User: The target is an addiction module antidote protein of the HigA family, from Gammaproteobacteria.

Target sequence: MTLVRSNKLPATHPGLIFKKRILEAHDLTVSEAAKKMHINRPHLNNFSTGKVSVTVPLAMKLEKSTGISAGFWLNLQKTYDLFINRNLIIDCEPLFNLKTA

Starting nanobody: EVQLVESGGRLVRTGGSLRLSCAASGFTSSIFVMGWFRQAPGKEREVVAAIDFFGFFTWHADFVKGRFTISRDNAKNTVYLQMNSLKPEDTAVYYCAALAGSPSGSGGGLEYYWGQGTQVTVSS

Predicted structure:
Amino acid sequence: MTLVRSNKLPATHPGLIFKKRILEAHDLTVSEAAKKMHINRPHLNNFSTGKVSVTVPLAMKLEKSTGISAGFWLNLQKTYDLFINRNLIIDCEPLFNLKTA
Amino acid sequence: EVQLVESGGRLVRTGGSLRLSCAASGFTSSIFVMGWFRQAPGKEREVVAAIDFFGFFTWHADFVKGRFTISRDNAKNTVYLQMNSLKPEDTAVYYCAALAGSPSGSGGGLEYYWGQGTQVTVSS
Repeated sequence: MTLVRSNKLPATHPGLIFKKRILEAHDLTVSEAAKKMHINRPHLNNFSTGKVSVTVPLAMKLEKSTGISAGFWLNLQKTYDLFINRNLIIDCEPLFNLKTA
Repeated sequence: EVQLVESGGRLVRTGGSLRLSCAASGFTSSIFVMGWFRQAPGKEREVVAAIDFFGFFTWHADFVKGRFTISRDNAKNTVYLQMNSLKPEDTAVYYCAALAGSPSGSGGGLEYYWGQGTQVTVSS
């Protein structure tokens, strides 16, 4: 049993969100979506299964094809990336005296 | 103003059930994930459960799996934690948390927001 003890909420890969919210909710296959989005089918499949990240070009295609803003998709990716990296040890010093507020 | 307000914590007997609520208000941007943490006296805060913006994906810690269920009412912008088969080990202050975009425009980044906590006490 692995206990999660960080101050970070577990977050879901944006590709899994895309699969549920877009593909499944609208009865679209990956093949159908890839044709309409003019995107390589293996690439879209890898995105929808959480294997590749949202890039700016992908986010812009998602905005145009789904009506959900590119910023939303990029923020989902940021949320996920911060979660999966939550235990990285960051070796650096403050540049100046920092405030806690 | 951005607020998370927990409710529902109280004293219950071992084996009992309890539902916690967390109402979110004042958010002008999307809340990308919400969830529950707990902290017992002298122990580290630990994540209990989380749920995504749309409510499609949930996560539960192994120590509560099968007993606790997180859910979300998007119309009320409220997250719930249904707690069943409660044990004395579940005694803790339960905190609601949200990861959302900054409403102040102070850089447009993602920020964590925390409630003040609600006490759950499970008697033997």

All the structures and binding effects discussed here are computed predictions rather than measurements.

The first round is F57R, in the binder's CDR2. What happens?

Expert: Phe57 lies against the target's Thr12, Leu16, Ile17 and Lys20. With arginine there, computed binding goes down sharply, and the starting design remains the parent. No reliable bound arrangement emerges for the variant. The ring probably suits the greasy surface formed by Leu16, Ile17 and the carbon chain of Lys20, whereas arginine brings a positive charge next to that lysine.

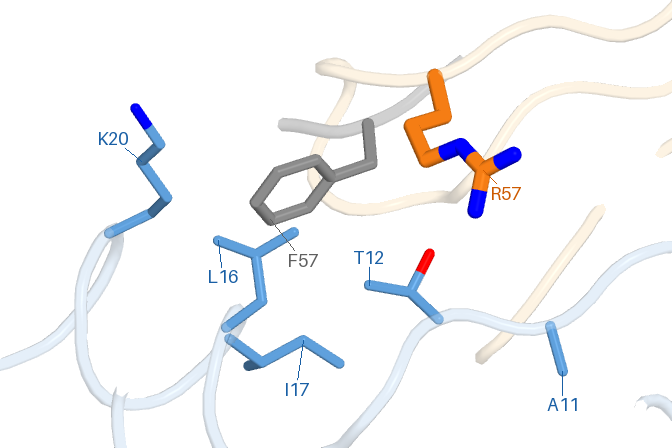
F57R, with the old side chain in gray, the new one in orange, and target residues including Thr12, Leu16, Ile17 and Lys20 in blue. The close-ups each come from a single predicted structure, whose polar contacts are dashed; some don't hold up in repeat predictions, and the text doesn't count them.

User: What about D52Y, in the same loop?

Expert: The binder's Asp52 touches the target's Ile17. Computed binding goes far down, so the edit is dropped. The nanobody can no longer be placed with confidence. An aromatic ring might seem a good partner for isoleucine, but there may be room here only for a short side chain.

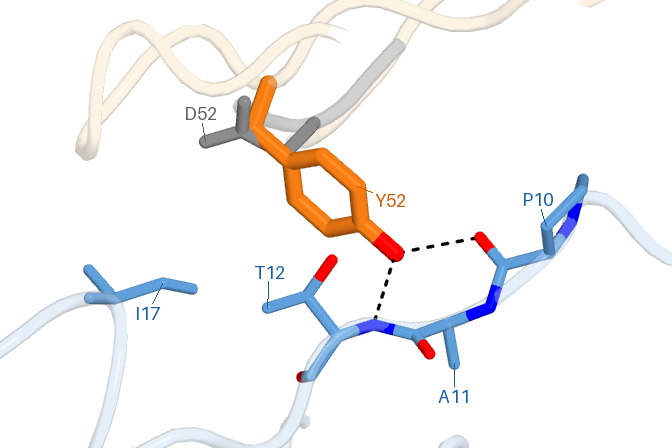
D52Y beside target residues Pro10, Ala11, Thr12 and Ile17.

User: How does F32N, in CDR1, fare?

Expert: Phe32 rests on Phe72, Asn75 and Leu76 of a target helix. The edit sends computed binding down, and the parent stays. Asn32 makes no lasting contact with the target, so it seems to give up the ring's packing without supplying anything in return.

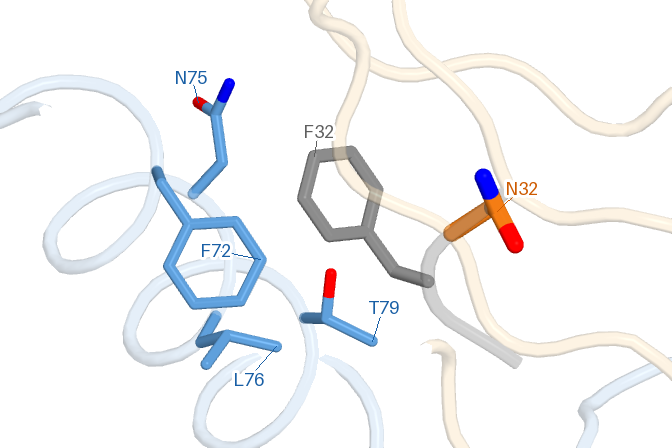
F32N with target residues Phe72, Asn75, Leu76 and Thr79.

User: And L99V, in CDR3?

Expert: Leu99 contacts the target's Thr79. Computed binding goes up, and L99V becomes part of the parent. Val99 touches the same threonine, so the contacts don't explain the gain. A shorter side chain that branches close to the backbone may simply fit more easily.

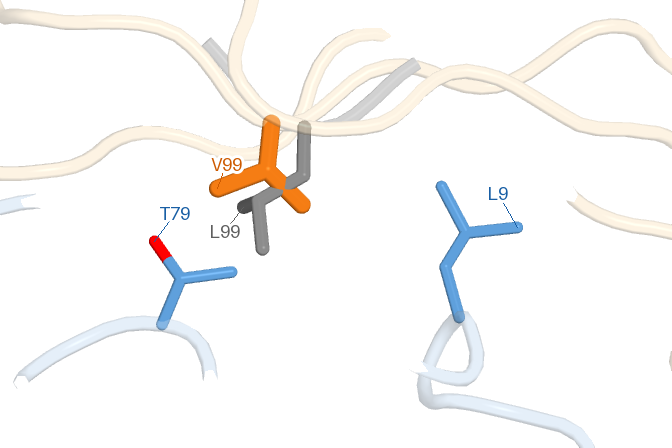
L99V near target residues Leu9 and Thr79.

User: What does W59F do to this parent?

Expert: Trp59, in CDR2, sits against the target's Pro10. Computed binding holds about level, and the edit is not kept. Phe59 still meets Pro10, while the binder's Val99 picks up the target's Leu9. Aromatic faces pack well on proline, and either ring appears to serve.

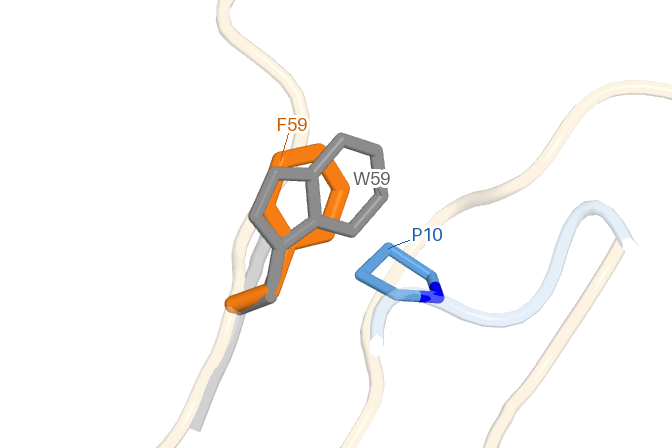
W59F next to the target's Pro10.

User: Next is F57S. What comes of it?

Expert: The parent's Phe57 covers target residues Thr12, Leu16, Ile17 and Lys20. Serine takes computed binding a long way down, leaving the parent as it is. The prediction settles on no convincing complex. Serine is small and uncharged, which suggests that losing the ring is costly even without arginine's charge.

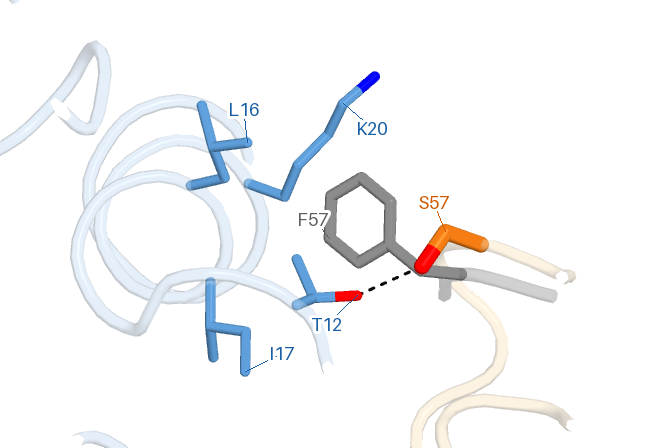
F57S among target residues Thr12, Leu16, Ile17 and Lys20.

User: And a longer neutral side chain, with F57Q?

Expert: This replaces the same ring on the target's Thr12, Leu16, Ile17 and Lys20. Computed binding again goes down steeply, and Phe57 stays. The variant's position on the target is uncertain. Glutamine has more reach than serine, but its polar amide is probably a poor substitute for a broad nonpolar face.

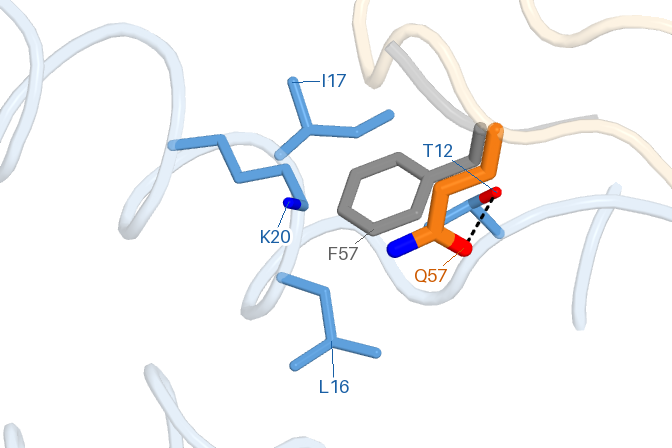
F57Q with target residues Thr12, Leu16, Ile17 and Lys20.

User: What happens with G108E, in CDR3?

Expert: Gly108 forms a hydrogen bond through its backbone to the target's Lys78. Computed binding is essentially unchanged, so the parent keeps glycine. Glu108 preserves that bond but forms no salt bridge with the lysine. A contact made by the backbone may care little about this change of side chain.

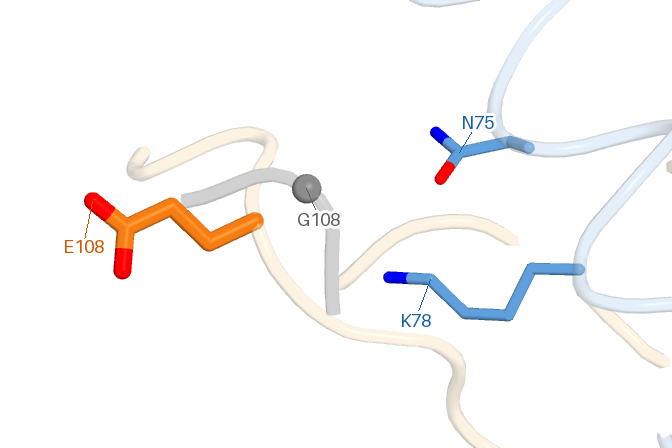
G108E near target residues Asn75 and Lys78.

User: How about S30R, in CDR1?

Expert: Ser30 touches the target's Phe72. Here computed binding goes down, and the edit is set aside. Arg30 also touches Phe72, so the contacts offer no clear cause. Confining a long, charged side chain without gaining a partner for it could be the cost.

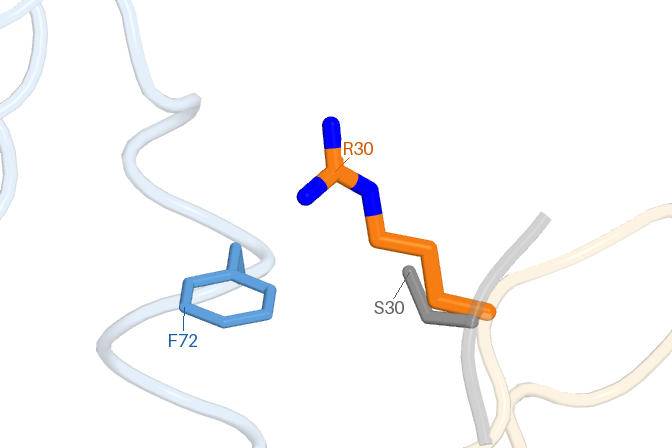
S30R beside the target's Phe72.

User: What is the effect of F32T?

Expert: Phe32 still lies on the target's Phe72, Asn75 and Leu76. With threonine, computed binding goes up, and the parent now carries F32T and L99V. Thr32 leaves Phe72 but keeps Asn75 and Leu76, and it both touches and hydrogen-bonds to the target's Thr79. Elsewhere, the binder's Val47 and Ala50 lose the target's Pro10, and Val47 meets its Leu9.

Threonine pairs a methyl group for packing with a hydroxyl for bonding, which may suit this helix. Since asparagine lowers computed binding in the starting design, polarity alone seems insufficient.

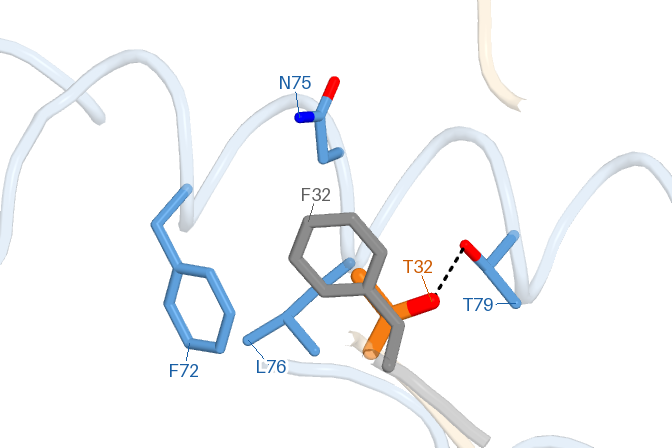
F32T against target residues Phe72, Asn75, Leu76 and Thr79.

User: What follows from A50E, in CDR2?

Expert: In this parent, Ala50 touches the target's Leu9. Computed binding goes down heavily, and alanine is retained. No dependable complex is predicted. Glutamate would probably push both bulk and charge against a close, nonpolar stretch of target loop.

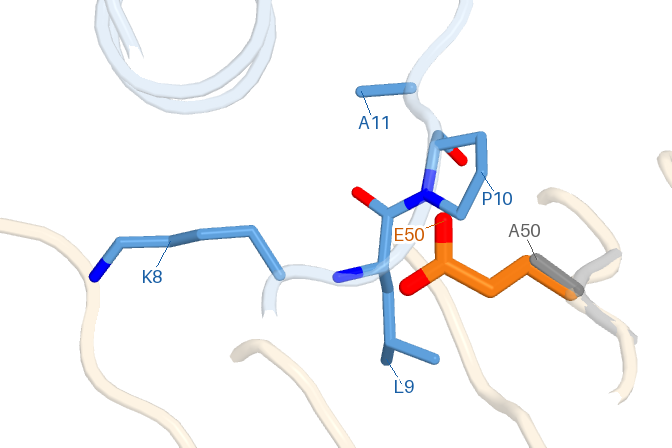
A50E laid onto the parent's pose, with target residues Lys8, Leu9, Pro10 and Ala11.

User: This round applies F57Q to the parent that has Thr32. How does it do?

Expert: Phe57 has the same target partners as before: Thr12, Leu16, Ile17 and Lys20. Computed binding goes far down, and the parent stands. This time there is a bound structure to inspect. Gln57 touches Thr12 and hydrogen-bonds to Lys20, but loses Leu16 and Ile17.

Other contacts shift too. The binder's Ala50 and Phe54 gain the target's Pro10 and Ile68, respectively, while its Val47, Phe53 and Phe56 let go of the target's Leu9, Phe72 and Lys20. The new hydrogen bond apparently cannot repay the lost hydrophobic packing.

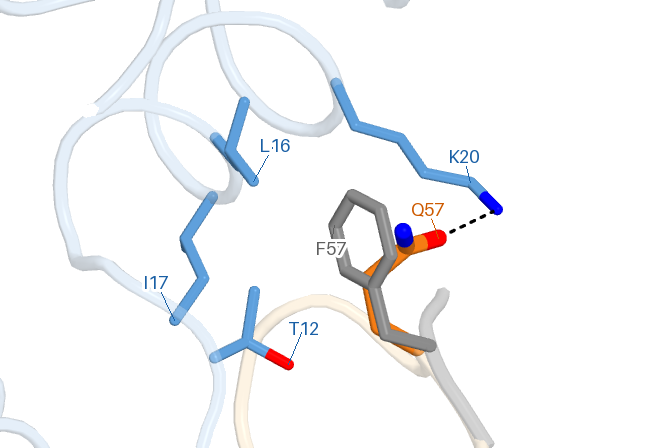
F57Q alongside target residues Thr12, Leu16, Ile17 and Lys20.

User: And A50F?

Expert: Ala50 offers just a methyl group to the target's Leu9. Phenylalanine drives computed binding down by a wide margin and is not carried forward. The variant has no trustworthy placement. With a charged and a nonpolar replacement faring alike, size is the likeliest shared problem.

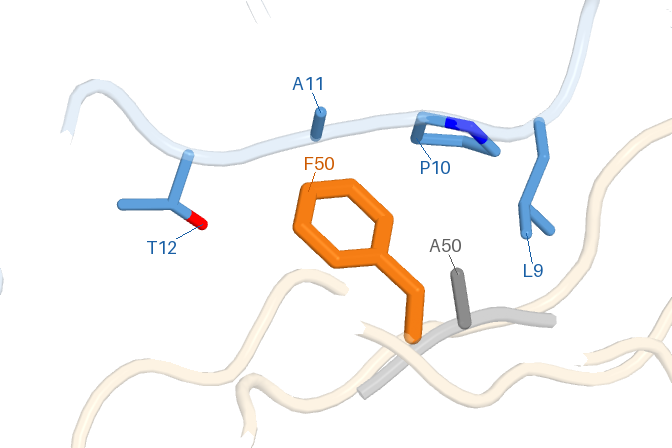
A50F near target residues Leu9, Pro10, Ala11 and Thr12.

User: What if V33H, F54T and F56D come together?

Expert: Val33, in CDR1, touches the target's Leu9. In CDR2, Phe54 meets the target's Ile17, Arg21 and Phe72, and Phe56 lies along its Lys20 and Arg21. Computed binding goes up, and all three edits join the parent.

His33 contacts the target's Ala11 and Thr79 and hydrogen-bonds to the backbone of its Thr12. Thr54 rests against Arg21 and bonds to it through the binder's backbone. Asp56 keeps touching Lys20 and forms a salt bridge with Arg21. Among other shifts, the binder's Thr32 gains the target's Phe72 and stops packing against Thr79, though that hydrogen bond survives, and the binder's Tyr112 loses its bond to the backbone of the target's Leu9.

Pairing an acid with a basic patch and satisfying a target backbone group are both plausible benefits, but no edit can be credited separately.

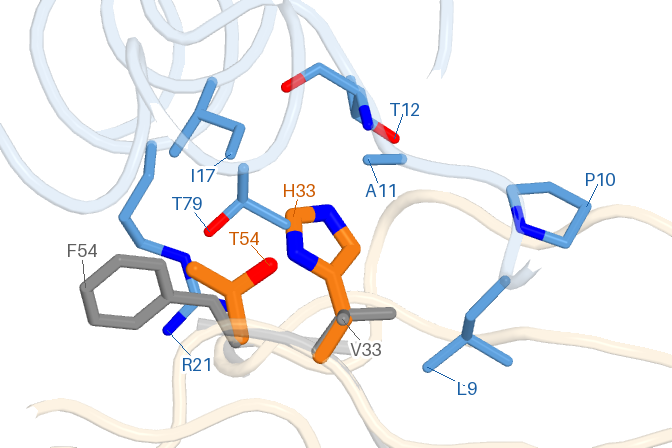
V33H and F54T with target residues including Leu9, Ala11, Thr12, Ile17, Arg21 and Thr79.

User: How does the combination of T32V, G109Q and L110W turn out?

Expert: Thr32 touches the target's Phe72, Asn75 and Leu76 and hydrogen-bonds to its Thr79. In CDR3, Gly109 only grazes the target's Lys78, while Leu110 lies against Asn75, Lys78 and Thr79. Computed binding goes down sharply, so none of these edits is kept.

Val32, lacking a hydroxyl, retains only Phe72, and Gln109 finds no stable partner. Trp110 moves onto Phe72, Asn75 and Leu76, the surface Thr32 occupies in the parent. The binder's Gly108 gains a backbone bond to Asn75, but its His33 loses the target's Thr12 and Thr79, and its Asp52 loses Ile17. The large indole may crowd CDR1 aside, although the effects of the three edits cannot be separated.

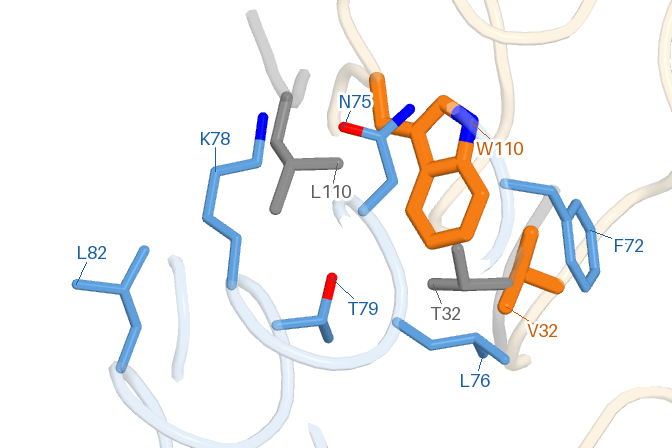
L110W and T32V with target residues Phe72, Asn75, Leu76, Lys78, Thr79 and Leu82.

User: What does F53D do, in CDR2?

Expert: Phe53 bridges the target's Ile17, Phe72 and Leu76. With aspartate, computed binding goes a long way down, and the parent is unchanged. The prediction yields no clear binding mode. Unlike binder position 56, this one has only nonpolar partners, so a carboxylate probably loses the packing and finds nothing to offset its charge.

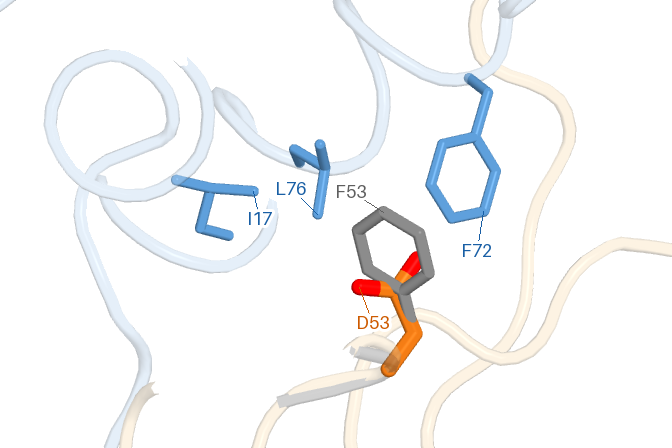
F53D laid onto the parent's pose, with target residues Ile17, Phe72 and Leu76.

User: Which design is best overall?

Expert: It is the one carrying F32T, V33H, F54T, F56D and L99V. Its computed binding is far above that of the starting nanobody, and its interface is predicted with confidence.

Final sequence: EVQLVESGGRLVRTGGSLRLSCAASGFTSSITHMGWFRQAPGKEREVVAAIDFTGDFTWHADFVKGRFTISRDNAKNTVYLQMNSLKPEDTAVYYCAAVAGSPSGSGGGLEYYWGQGTQVTVSS

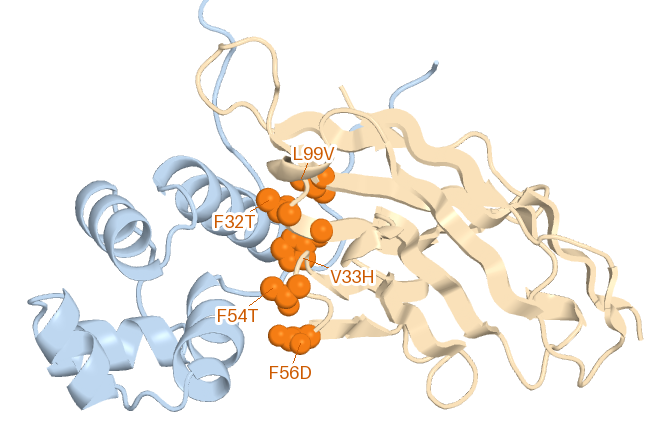
The whole final complex, with the target in pale blue, the binder in pale orange and the side chains that differ from the start as orange spheres.

User: So what does this target want from a binder?

Expert: The predictions favor a hydrophobic core in CDR2, with Phe57 on the target's Leu16 and Ile17, and Phe53 on its Ile17, Phe72 and Leu76. Nearby, they favor short side chains, as in the binder's Ala50 and Asp52. Position 59 accepts tryptophan or phenylalanine against the target's Pro10.

Around that core, they favor well-placed polar groups. The binder's Thr32 packs against the target helix and bonds to its Thr79. His33, Thr54 and Asp56 are favored as a set, engaging the target's Thr12 backbone and its basic Lys20 and Arg21. In CDR3, valine is preferred to leucine at 99, while 108 takes glycine or glutamate about equally.

The predictions argue against polar or charged replacements for Phe53 and Phe57, added bulk at 50 or 52, arginine at 30, asparagine at 32, and the combination of Val32, Gln109 and Trp110. They favor giving up a ring only where the new residue finds a polar partner and the target's hydrophobic surface stays covered.